Engineer: What is the target, and where does the binder sit?

Analyst: It is a PIN domain-containing protein from Verrucomicrobiota, possibly just one domain of it. The site is mostly helical, with hydrophobic patches among acidic and basic residues.

Engineer: The target sequence is: MNYADTSFIAAAYAVDTNTPEARRYMVEAEPRLPFTFLHWPEVAKALWSNHPTLAETVWDELKGALADGQTLYRPKLDADTVAQRAAGLMRHYAQRWPKLGAIDVMHVSAAVELGAKTFLSFDSRSYQRVLASTQNLQVWPVLTREEAAHLK

The starting minibinder, 69 residues long, is: MNYYEKRFLEMLRRMTKEQLLEFLSELAGVSPESDLDEIYKNLMKSADGEQREEYEEVFEYVMKELRKQ

Analyst: Each target and binder complex is a computed model, so every outcome is a prediction, not a measurement. Each variant is made from the incumbent, the best design so far, and compared with it.

Engineer: Take Y to W at position 3 and D to E at position 48. The binder's Y3, in helix 1, hydrogen-bonds to target D68 and rests against Q70, while its loop residue D48 pairs with target R24.

Analyst: The rank is about unchanged, so the start remains the incumbent. W3 hydrogen-bonds to target Q70 instead, and E48 has no stable contact, suggesting that the R24 salt bridge is dispensable.

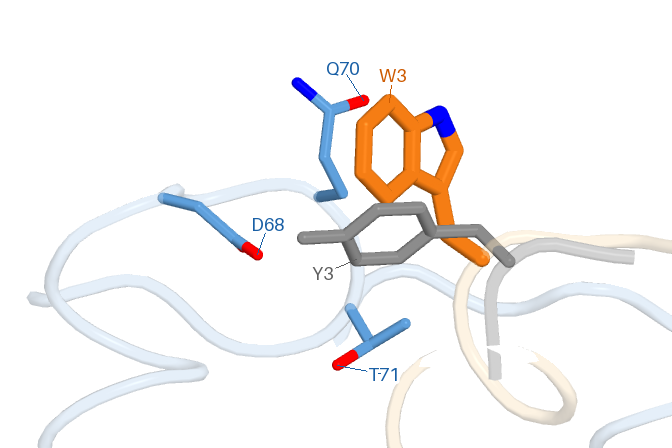
Y to W at position 3 near target D68, Q70 and T71, with the old side chain gray, the new one orange and target residues blue. Here and below, any dashes link polar atoms that lie close in one sampled model; some don't hold up in repeat predictions, and the text doesn't count them.

Engineer: What about E to K at position 5 and F to P at position 8? In helix 1, E5 touches target V27 and F8 lies against target R23.

Analyst: That ranks far lower, and the binder cannot be placed reliably. Proline probably disrupts the helix, though the charge reversal may contribute.

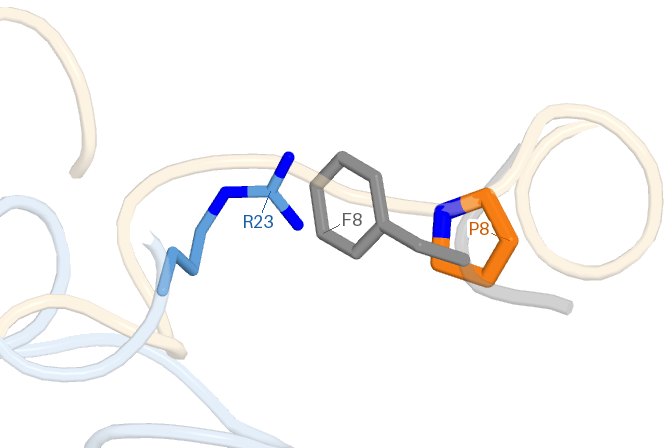
F to P at position 8 near target R23, with the variant overlaid on the earlier pose.

Engineer: Consider Y to F at position 4 and R to D at position 7. Y4 nestles among target A12, Y13, R23 and M26, hydrogen-bonding to A12's backbone. R7 forms salt bridges with target E61 and D68.

Analyst: These edits are predicted to diminish binding. F4 keeps the packing without the hydrogen bond, D7 puts negative charge beside target D68, and binder Y3 loses hold of D68. Repulsion is a likely cause, though neither edit is isolated.

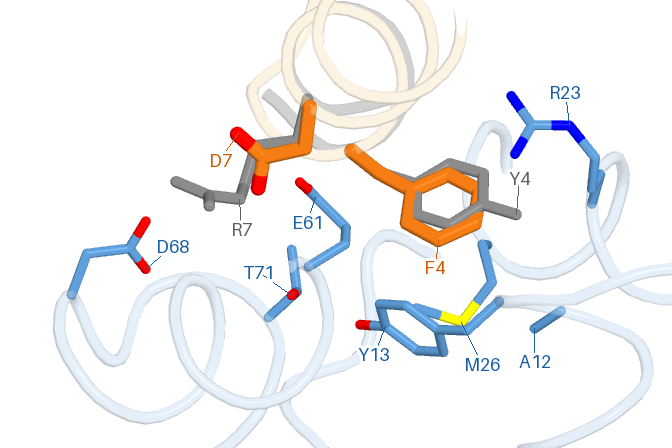
Y to F at position 4 and R to D at position 7, with target A12, Y13, E61 and D68.

Engineer: And R to V at position 7 with L to A at position 27? Besides its bridges, R7 lies along target G64 and A65. L27, in helix 2, covers target V15, T19 and P20.

Analyst: The pair is computed to be strongly unfavorable, with no dependable placement. Removing salt bridges from one helix and hydrophobic bulk from another may leave too little anchorage.

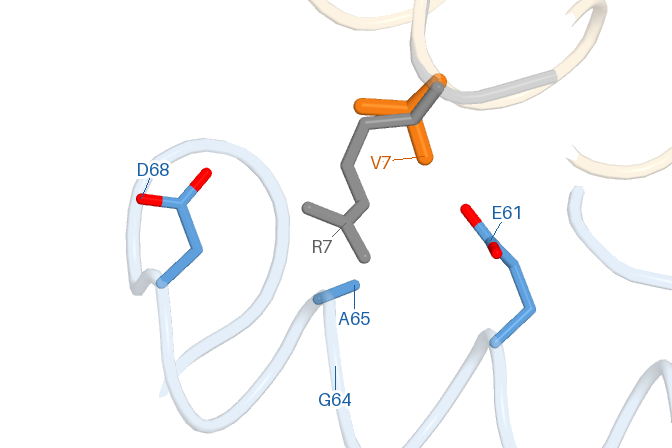
R to V at position 7, with target E61, G64, A65 and D68.

Engineer: How about M to I at position 11 and E to T at position 22? M11 contacts target V58 and E61. E22 hydrogen-bonds to target T53 and touches L54.

Analyst: The variant ranks lower. I11 adds target T57, T22 only grazes T53, and the binder shifts, losing hydrogen bonds to target V27 and D68. Shorter, beta-branched side chains may fit these helical positions poorly.

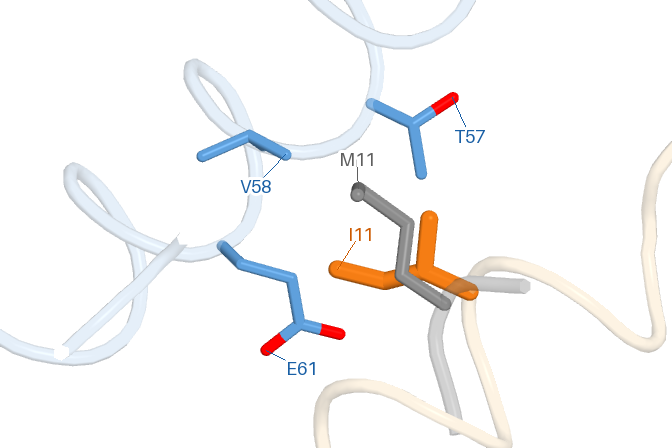
M to I at position 11 near target T57, V58 and E61, with the old binder overlaid on the new pose.

Engineer: Suppose F to P at position 8 comes with E to R at position 50. F8 leans on target R23, and E50, in helix 4, sits near the similarly charged target E28.

Analyst: This is predicted to destabilize the complex greatly, and no reliable arrangement emerges. Any relief of repulsion seems outweighed by proline, which cannot donate a helical backbone hydrogen bond.

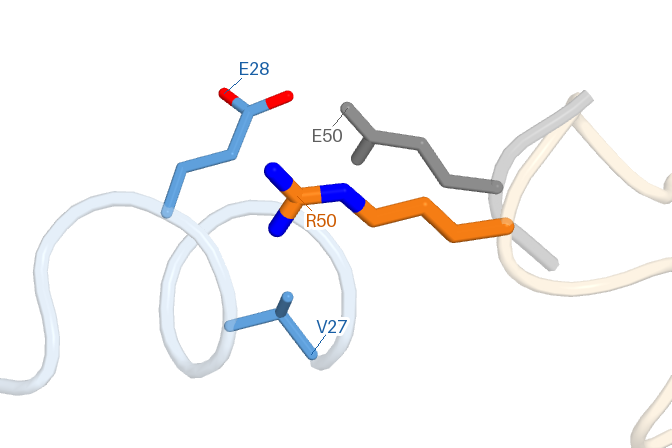
E to R at position 50, with target V27 and E28.

Engineer: What of F to L at position 8 and D to N at position 48, whose present partners are target R23 and R24, respectively?

Analyst: It ranks about level, and the incumbent stays. L8 still meets R23, so an aromatic ring seems unnecessary there. N48 loses the bridge, as does binder E54 with target R23, while binder Y55 gains target P20.

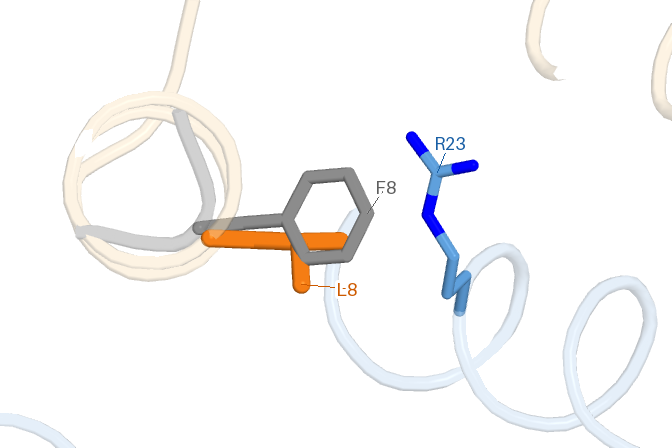
F to L at position 8, with target R23.

Engineer: Take L to A at position 27 and E to K at position 54. L27 covers the target's V15 patch, and E54, in helix 4, pairs with target R23.

Analyst: Together they are computed to be unfavorable. A27 scarcely reaches V15, and K54 has no lasting partner. Lost hydrophobic cover, lost charge pairing or both could be responsible.

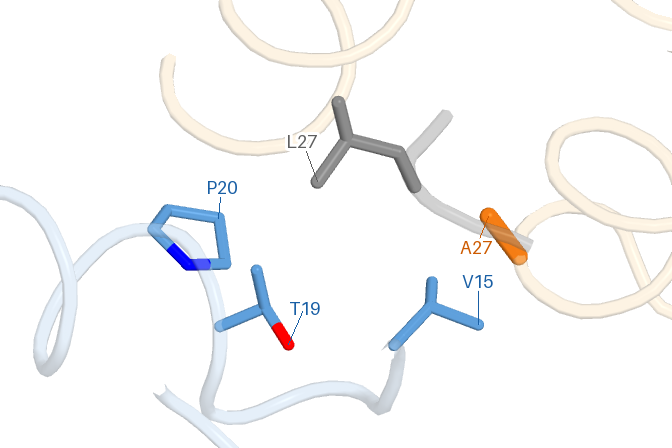
L to A at position 27, with target V15, T19 and P20.

Engineer: And R to Q at position 7 with F to T at position 23? R7 bridges target E61 and D68, while F23, in helix 2, spans target V15 and L54.

Analyst: The edits are predicted to diminish binding. Q7 hydrogen-bonds to target T71 but lacks the bridges, and T23 merely brushes V15 and L54. Both charge and bulk plausibly matter.

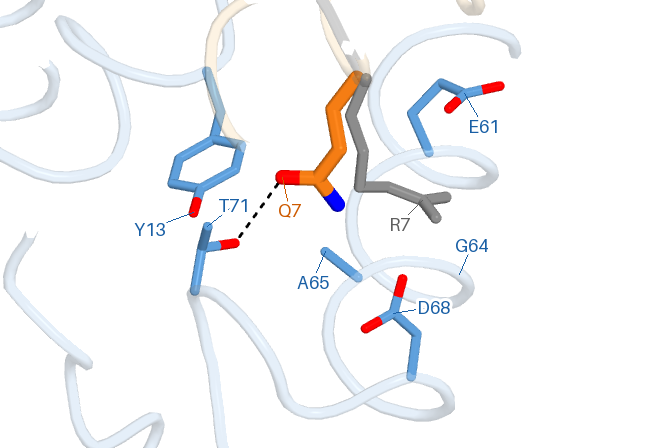
R to Q at position 7, with target E61, D68 and T71.

Engineer: Consider Y to D at position 4 and E to A at position 22. Y4 sits among target A12, Y13, R23 and M26, and E22 meets target T53 and L54.

Analyst: It ranks lower. D4 pairs with R23 and keeps M26 but loses A12 and Y13, while A22 hardly reaches T53. The new salt bridge apparently cannot repay those losses.

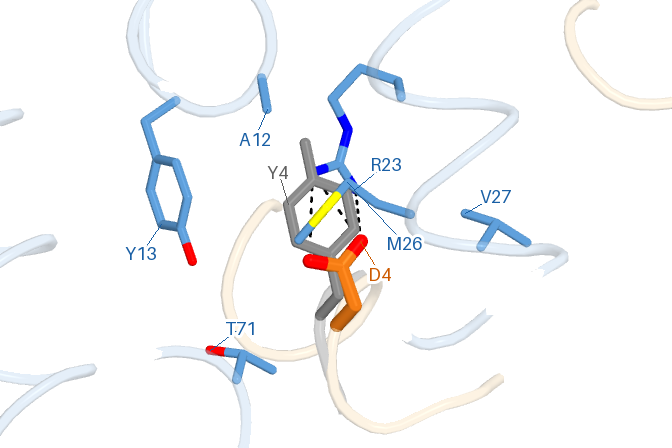
Y to D at position 4, with target A12, Y13, R23 and M26.

Engineer: What about Y to H at position 3 and E to D at position 10? Y3 contacts target D68 and Q70. E10, also in helix 1, has no consistent target contact.

Analyst: This is predicted to boost binding greatly, and it becomes the incumbent. H3 retains tyrosine's contacts, including the D68 hydrogen bond. Binder E5 now pairs with target R23, and binder E54 and Y55 touch target R24 and P20. The binder may seat better, but the contacts at the edited positions do not explain the gain, and neither edit can take sole credit.

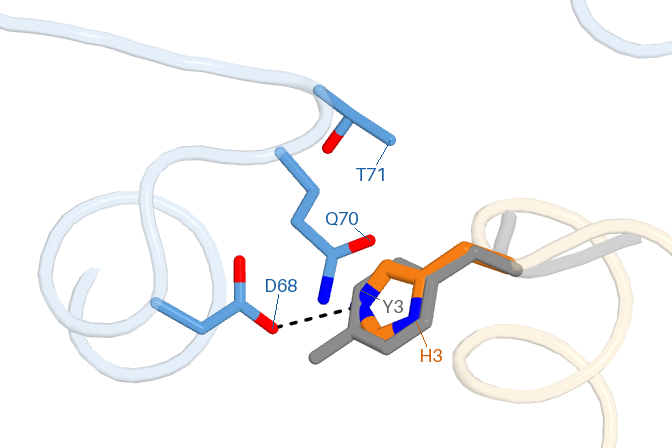
Y to H at position 3, with target D68, Q70 and T71.

Engineer: From there, take N to S at position 2 and A to Q at position 28. Loop residue N2 touches target V27 and hydrogen-bonds to its backbone. A28, in helix 2, grazes target T17.

Analyst: The variant ranks higher, so both edits join the incumbent. S2 rests against target E30, and Q28 has no stable contact. Binder Y4 gains target V27, F23 gains target A14, and E26 hydrogen-bonds to target H51, though some packing on target T53 and H51 goes. The benefit may be indirect.

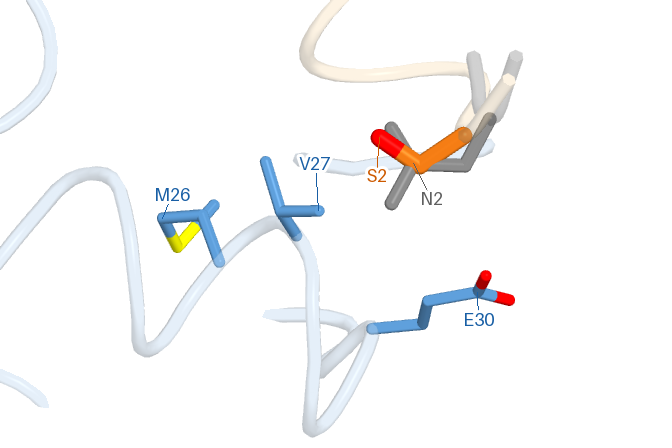
N to S at position 2, with target M26, V27 and E30.

Engineer: How about S to R at position 2 and Y to E at position 4? S2 touches target E30, and Y4 contacts target A12, Y13, R23, M26 and V27.

Analyst: That is computed to be highly unfavorable. R2 forms a salt bridge with E30, and E4 hydrogen-bonds to target T71 but gives up A12, Y13 and R23. Losing the ring probably outweighs the new polar contacts.

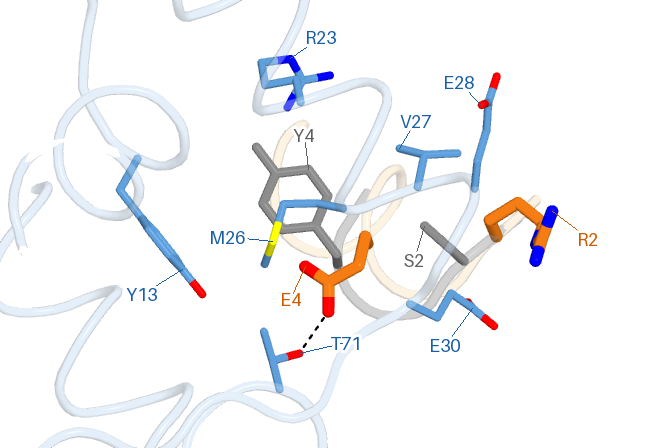
Y to E at position 4 and S to R at position 2, with target Y13, R23, E30 and T71.

Engineer: And Y to W at position 4 with E to K at position 26? Y4 occupies that same pocket. E26 touches target V15 and hydrogen-bonds to H51.

Analyst: Predicted binding is essentially unchanged, and the incumbent holds. W4 loses target A12 but keeps the other packing, suggesting that aromatic bulk matters more than the hydroxyl. K26 retains both partners and adds a hydrogen bond to target N50's backbone.

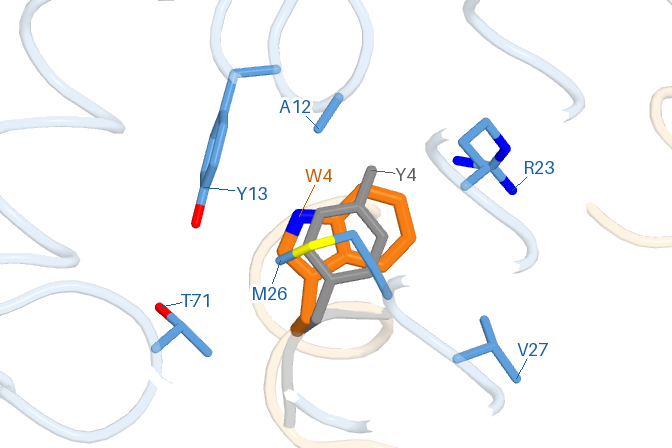
Y to W at position 4, with target A12, Y13, R23 and M26.

Engineer: Suppose Y to W at position 4 comes with F to Y at position 23. Y4 hydrogen-bonds to target A12, and F23 touches target A14, V15 and L54.

Analyst: The rank hardly moves, so neither edit is kept. W4 trades A12 for target T71, Y23 hydrogen-bonds to A14's backbone while keeping V15 and L54, and binder E5 loses its bridge. Both sites seem to tolerate another aromatic.

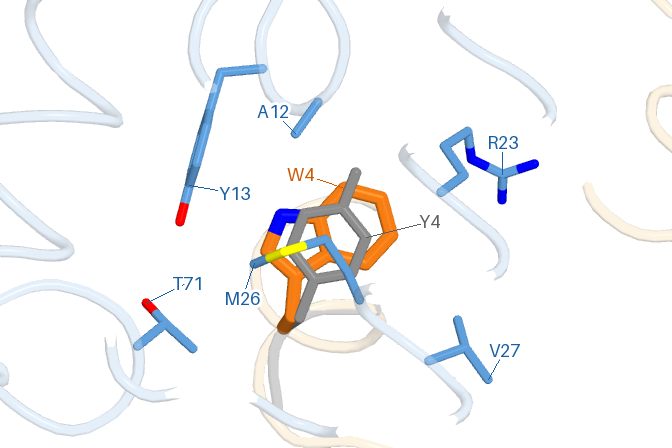
Y to W at position 4, with target Y13, M26, V27 and T71.

Engineer: What of Y to R at position 4 and R to N at position 14? Y4 fills the pocket by target Y13, and R14, in helix 1, pairs with target E61.

Analyst: They are predicted to destabilize the complex severely. R4 contacts target M26, T71 and P31's backbone but leaves most of the pocket, and N14 loses the bridge. Either loss could drive the drop.

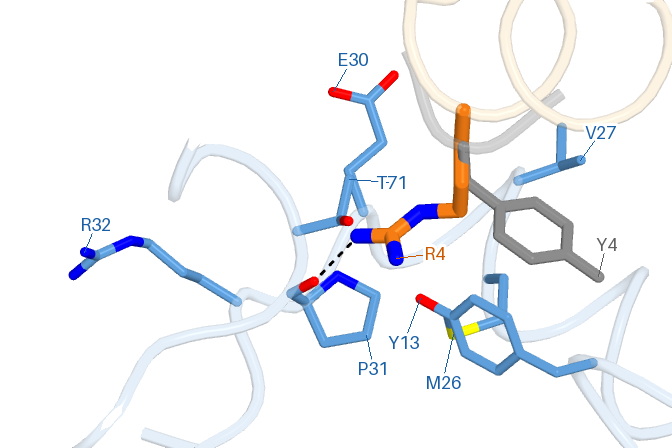
Y to R at position 4, with target Y13, M26, P31 and T71.

Engineer: Which design is best overall?

Analyst: The incumbent carrying S2, H3, D10 and Q28, which ranks far higher than the start and has a confidently predicted interface. Its sequence is: MSHYEKRFLDMLRRMTKEQLLEFLSELQGVSPESDLDEIYKNLMKSADGEQREEYEEVFEYVMKELRKQ

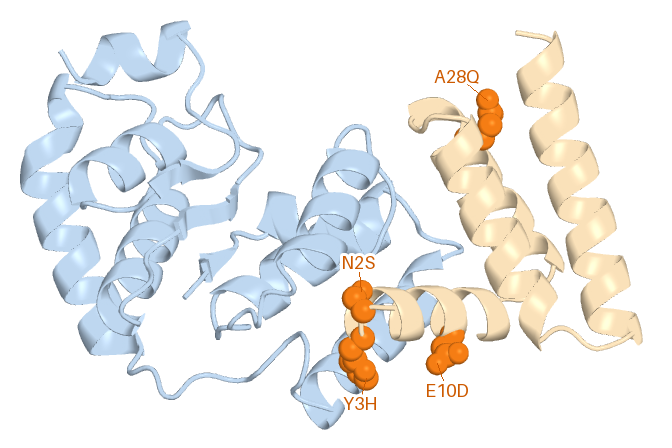
The final complex, with the target pale blue, the binder pale orange and side chains that differ from the start as orange spheres.

Engineer: What does this target want from a binder?

Analyst: In helix 1, the predictions favor an aromatic at position 4 against target Y13 and M26, arginines at 7 and 14 facing the acidic E61 and D68 patch, and methionine at 11. In helix 2, they favor E22 beside target T53, plus an aromatic at 23 and leucine at 27 over target V15. H3 with D10, and S2 with Q28, are favored as pairs.

They disfavor proline at 8, charged residues at 4, losing the positive charge at 7, and shrinking 22, 23 or 27. Since every edit comes with another, each single-position preference remains an inference.